A binder for this site has to cover exposed aromatic rings while living alongside a set of acidic side chains. Rings generally gain from being shielded from water, whereas carboxylates give up their water reluctantly unless a polar partner replaces it. The target is a BrnT family toxin from Desulfovibrionaceae, the site is mostly helical, and the binder is a nanobody of 117 residues.

Target sequence: MRFAWDEDKNTSNFYKHGLWLEDAWAVFQGPMTIRVDDRRDYGETRYVALGCLENTIVFLAYALRDGAVRVISMRRANKAERKIYEAEAQV

Starting binder: QVQLQESGGGLVQPGGSLRLSCAASGSTISTYPLGWYRQAPGKQRELVAAIISEGDTDYADSVKGRFTISRDNAKNTVYLQMNSLKPEDTAVYYCTALNRARRLLYWGQGTQVTVSS

Predicted starting complex, target first:
Amino acid sequence: MRFAWDEDKNTSNFYKHGLWLEDAWAVFQGPMTIRVDDRRDYGETRYVALGCLENTIVFLAYALRDGAVRVISMRRANKAERKIYEAEAQV
Amino acid sequence: QVQLQESGGGLVQPGGSLRLSCAASGSTISTYPLGWYRQAPGKQRELVAAIISEGDTDYADSVKGRFTISRDNAKNTVYLQMNSLKPEDTAVYYCTALNRARRLLYWGQGTQVTVSS
């Protein structure tokens, strides 16, 4: 599985959220709850997911492009999102 | 290694303006993402403004429209213009440069800004 991101967005994501988009590959190694993001017409299919990065539950936005996961943004999940993840990602 | 030194802090009345300067040495700032953070007493350090790349800047919601980050590559200096200052802007302000490859922020020593009647 290949991962790509915009480097300026990677830097902006770090300043805004304290997280690096380049680390998103690690989130895909564990349980995720994934939904199509249909809040807008982005001109492509976009996904939102809840997952885990180093014991922190995160909200991840991405697209599938040219056989790769294009990472758009990543932030810590809020309280409601954490509850959803904990309920839905139980094995 | 980059060394950063802030100046321009001080006491100002609400509604006033200050311009912070940050002189860099040891390397040119033109290749680094640059930022300003602040820390109020009893609070965690927070991002105020960042230059991500040429023409790409980010601001905290609390300062949008009032603060402007800029740089002068010839003087190896980054600035924070702070207008319409409020008491809640009172903090120590820190200049930063981001070494993206090492995931390392270089920090200045900080400069105190106090907004009080």

Every structure and every effect on binding described here comes from computation, with no experiment behind it. Numbering runs sequentially along each chain and follows no antibody convention. Each variant is built from and compared with the parent, the best design so far.

At the start, binder P33, Y37, L47, A50, I52 and L98 gather around target Y15. The binder's CDR2 loop faces target D8 and S12, while CDR3 covers target F14 and W20 and reaches the acids E7, E22 and D23.

Under S53H, D58W and T96F together, the interface is predicted to become far weaker. In the parent, binder S53 hydrogen-bonds to target D8, binder D58 does the same with target S12, and binder T96 grazes target Y15. The variant cannot be placed reliably on the target. Replacing small polar groups with rings may crowd the interface, but no single edit can be blamed. The parent stays.

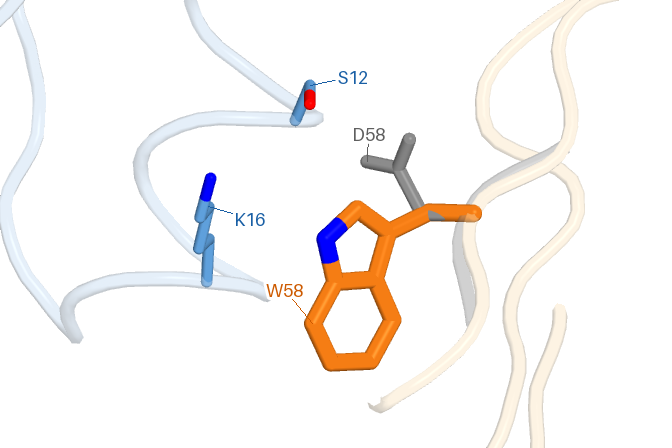
D58W, with the variant laid onto the parent's pose, showing the old side chain in gray, the new one in orange and target S12 and K16 in blue. Each close-up shows one of several predicted models, with close polar atoms joined by dashes; the discussion ignores those that don't recur across predictions.

Think of L98M as a neutral edit for predicted binding. Binder L98, in CDR3, rests against target F14, Y15 and W20; methionine keeps that company and adds T11. Nearby, binder R100 trades its salt bridge to target E7 for one to D8 and leaves W20. Another flexible nonpolar side chain apparently serves about as well, and leucine is retained.

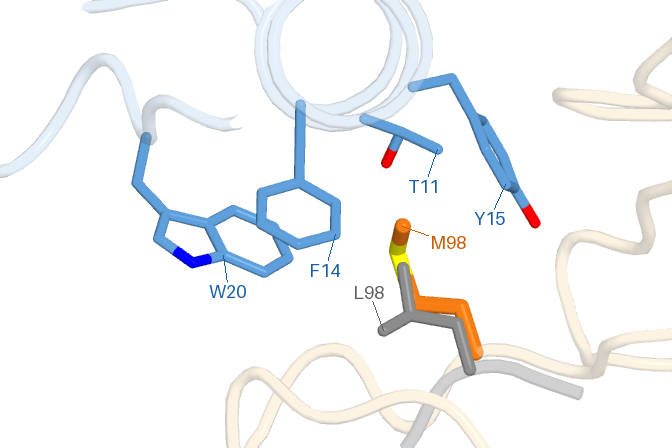
L98M beside target T11, F14, Y15 and W20.

Now, when it comes to S53T, modelled binding stays about where it was. Threonine keeps a hydroxyl at this CDR2 position, yet it only brushes target D8, where serine makes a hydrogen bond. That particular bond therefore seems dispensable. The parent keeps serine.

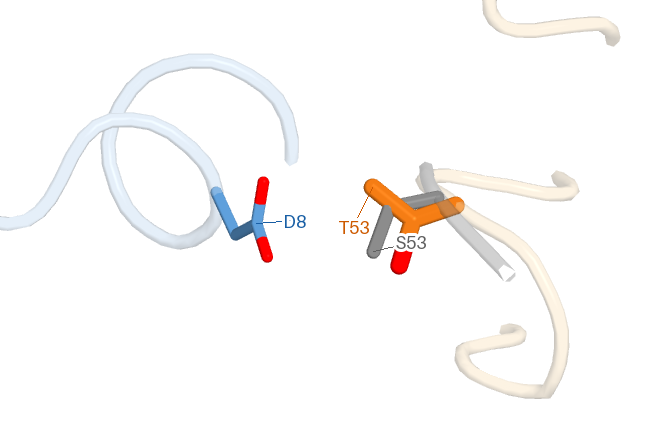
S53T beside target D8.

For S53N, the computed call is no real difference. The asparagine amide hydrogen-bonds to target D8 as the serine hydroxyl does. One neutral donor appears to stand in for another, and the edit is not carried forward.

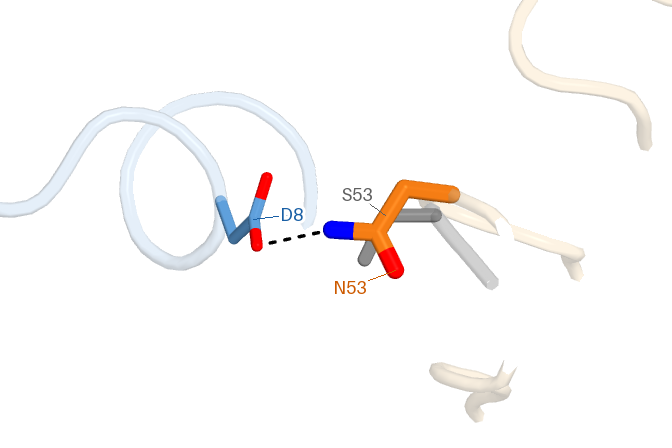
S53N beside target D8.

Note on P33S, L34V and L98D together: predicted binding goes down sharply. In the parent's CDR1, P33 lies against target T11 and Y15 and makes a backbone hydrogen bond to Y15, which binder L34 hardly reaches. The variant has no dependable bound arrangement. Putting a carboxylate where binder L98 meets the aromatic patch is plausibly costly, though the CDR1 edits may also matter. None is kept.

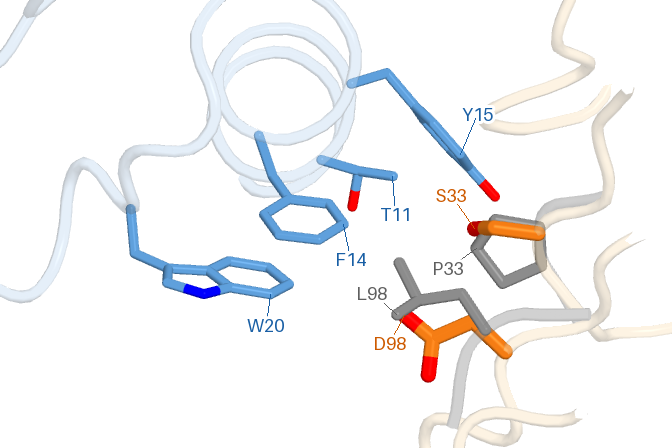
L98D and P33S, laid onto the parent's pose, with target T11, F14, Y15 and W20.

Under I52P, the interface is expected to become weaker. Binder I52 spans target D8, T11, S12 and Y15, and with proline there the model settles on no trustworthy placement. Proline has less reach, lacks a backbone NH and restricts the chain, so it may disturb both the packing and the shape of CDR2. Isoleucine stays.

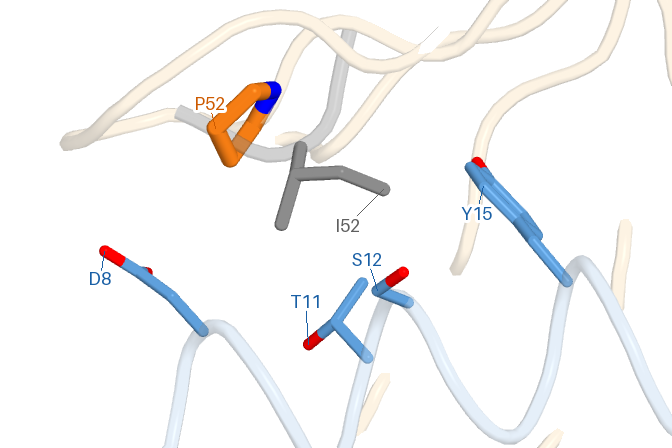
I52P with target D8, T11, S12 and Y15.

Think of L98K, R100S and R103K, taken together, as a large downgrade to predicted binding. In the parent, R100 pairs with target E7 and E22, R103 pairs with target E22 and D23, and both lean on target W20. The variant's position on the target is uncertain. It puts a charge in place of the leucine facing the rings and removes both guanidinium groups, and these possible costs cannot be separated. The parent is unchanged.

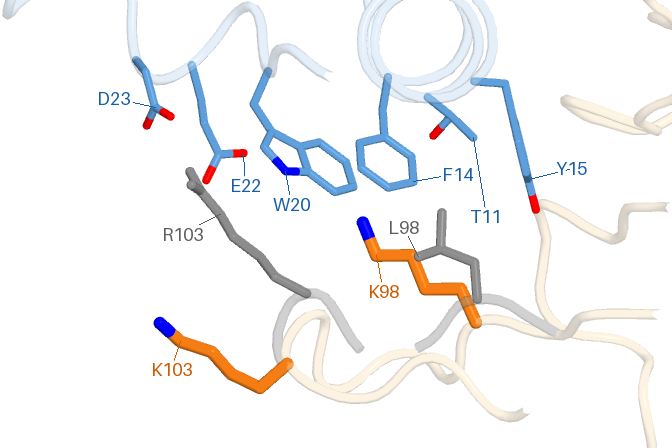
L98K and R103K, laid onto the parent's pose, with target T11, F14, Y15, W20, E22 and D23.

When it comes to A50H, computed binding stays roughly level. Histidine meets target Y15 as alanine does, but its CDR2 neighbours lose contacts: I52 leaves target Y15, and S53 and D58 give up their hydrogen bonds to target D8 and S12. The larger ring may make up for what it displaces. Alanine is retained.

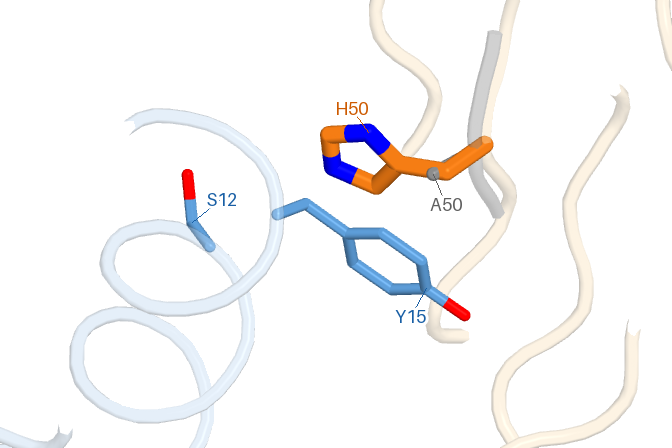
A50H with target S12 and Y15.

For D56K, the predicted call is better. Binder D56, in CDR2, holds a negative charge close to target D8, whereas lysine makes only glancing contact with that acid. No salt bridge appears, so the likely benefit is relief of repulsion between like charges. This variant becomes the parent.

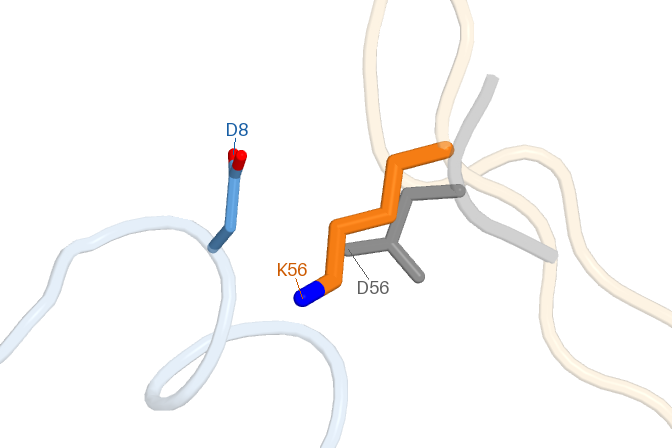
D56K beside target D8.

Note on I52V: modelled binding more or less stays put. Valine, shorter by one carbon, still contacts target D8, T11 and S12 but no longer reaches Y15. Other binder residues surround that tyrosine, which may be why the loss is tolerated. The parent keeps I52.

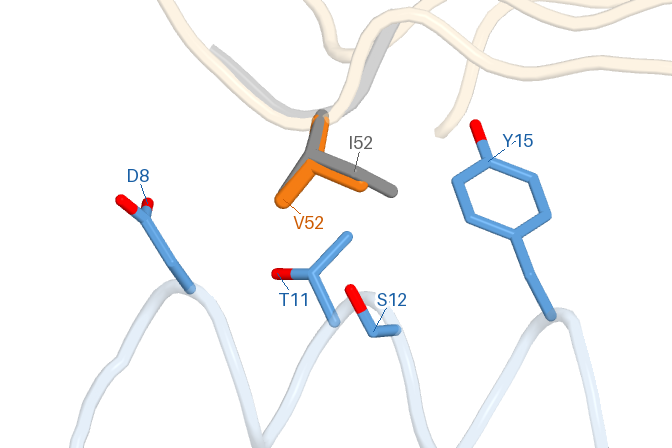
I52V with target D8, T11, S12 and Y15.

Under R103L, the predicted interface becomes much weaker. Binder R103 lies against target W20 and E22 and forms salt bridges with E22 and D23, while leucine holds no lasting contact. Binder R100 also loses target W20 and E22. Arginine combines reach, a flat surface for a ring and a charge for the acids, and a purely nonpolar side chain apparently cannot replace it. The edit is dropped.

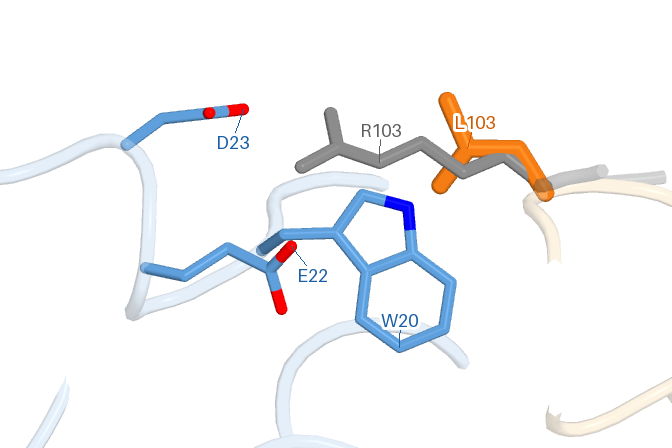
R103L with target W20, E22 and D23.

Think of the combination A50M, S53G and L98T as a steep downgrade to expected binding. It adds bulk beside target Y15, removes the hydroxyl that bonds to target D8, and sets a shorter, more polar residue where leucine covers target F14, Y15 and W20. No reliable complex emerges, so the share of each edit is unknown. All are left behind.

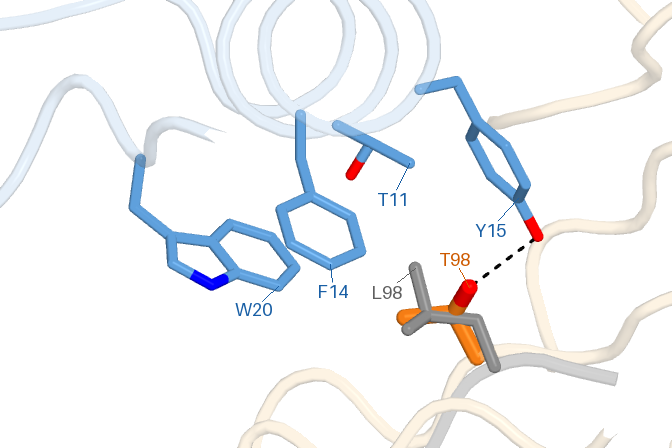
L98T with target T11, F14, Y15 and W20.

Now, with T57L, predicted binding stays about where it was. Neither threonine nor leucine at this position keeps in touch with the target, although it belongs to CDR2. Membership in a binding loop does not by itself put a side chain in the interface. Threonine remains.

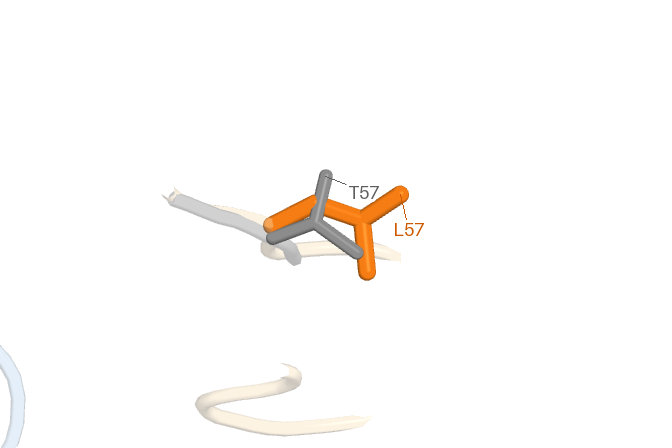
T57L, with no target residue near enough to draw.

For S53V, the computed call is worse. Valine presses against target D8 where serine offers a hydrogen bond. Recall that threonine, of nearly the same shape, loses this bond in an earlier parent at no clear cost. The likelier trouble is thus a wholly nonpolar group against a carboxylate that needs water or a polar neighbour. Serine stays.

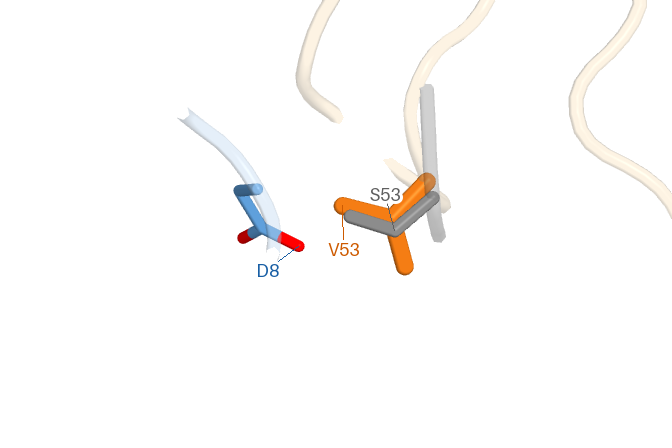
S53V beside target D8.

Note on Y32W: predicted binding goes up. Neither ring at this CDR1 position makes a persistent contact with the target, and the adjacent binder P33 even loses its packing against target Y15. The contacts do not explain the gain. W32 joins K56 in the new parent.

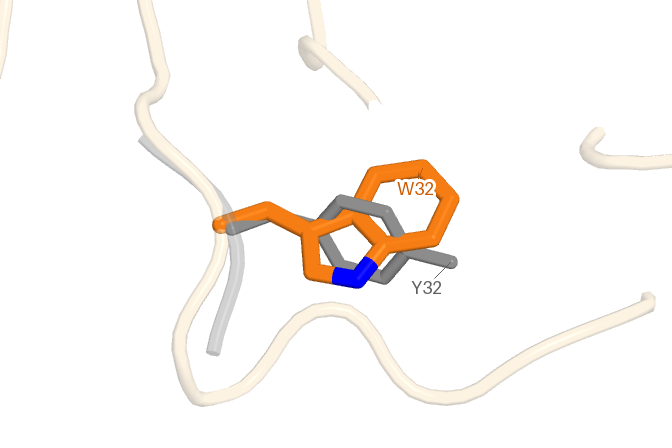
Y32W, with no target residue near enough to draw.

Under G55T, R100K and L104K together, the interface is predicted to become stronger. In this parent, R100 forms a salt bridge with target E7 and rests on W20; lysine keeps the bridge and exchanges the ring contact for a hydrogen bond to target T11. Binder T55 just skims target D8, where glycine has no stable contact, and position 104 stays out of contact either way. Binder P33 regains its packing against target Y15. The extra positive charge from K104 may suit an acidic site, but no edit is isolated, and all three pass into the parent.

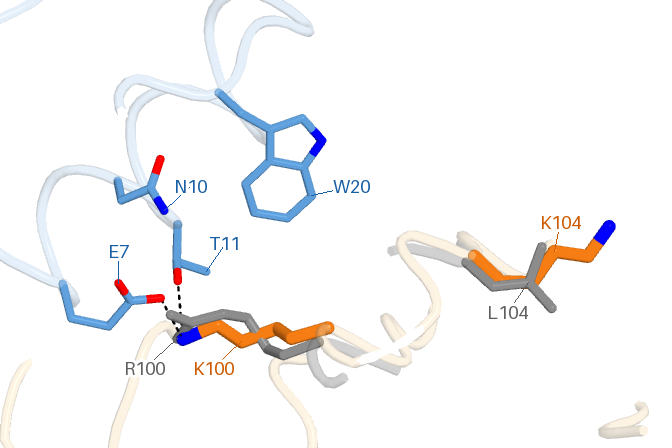
R100K and L104K with target E7, N10, T11 and W20.

Think of L105Y as a major downgrade to modelled binding. Tyrosine at this CDR3 position contacts target F14 and Y15, just as the parent's leucine does. Elsewhere, binder T96 loses a hydrogen bond to target Y15, while binder K100 gains packing against target T11. The larger, stiffer side chain may upset the fit around Y15, though these modest shifts do not fully account for so large a loss. Leucine is kept.

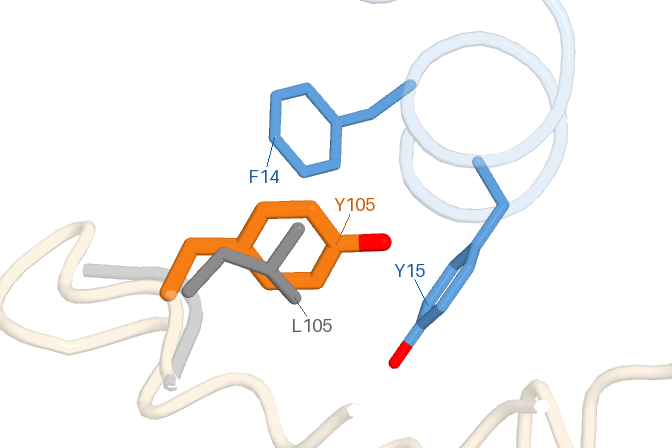
L105Y with target F14 and Y15.

The best design overall carries Y32W, G55T, D56K, R100K and L104K. It is predicted to bind far better than the starting nanobody, and its interface is modelled with confidence.

Final binder: QVQLQESGGGLVQPGGSLRLSCAASGSTISTWPLGWYRQAPGKQRELVAAIISETKTDYADSVKGRFTISRDNAKNTVYLQMNSLKPEDTAVYYCTALNKARRKLYWGQGTQVTVSS

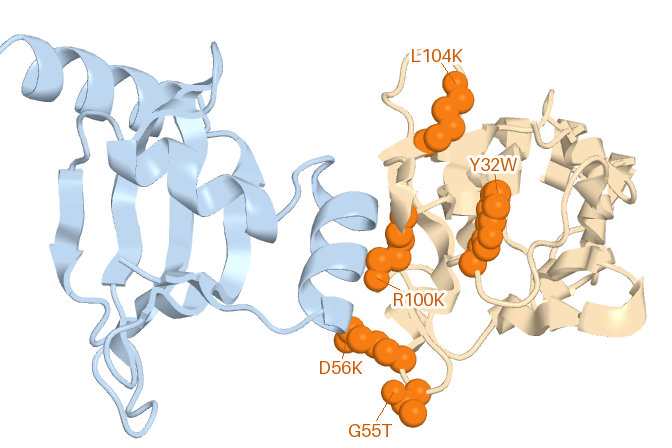
The whole final complex, with the target in pale blue, the binder in pale orange and the side chains that differ from the start as orange spheres.

The predictions favor a binder that fits closely around the target's aromatic patch. Binder P33, Y37, L47, A50 and I52 enclose target Y15, with hydrogen bonds to that residue from P33, Y37 and T96, while binder L98 and L105 extend the cover to target F14. Position 98 suits a flexible nonpolar side chain, leucine or methionine. Position 52 accepts isoleucine or valine, and position 105 does much better with leucine than with tyrosine. Tryptophan is favored at binder position 32, for reasons the contacts leave open.

Around the rings, the predictions favor positive or polar partners for the target's acids: arginine at binder position 103 for target W20, E22 and D23, lysine over aspartate at 56, and a small polar residue at 53 beside target D8. Lysine at binder position 100 serves target E7, with its benefit seen only alongside T55 and K104. The things to avoid are an acid at 56 or valine at 53 facing target D8, proline at 52, leucine in place of R103 and, on the less direct evidence of combined edits, a charged or polar residue at 98.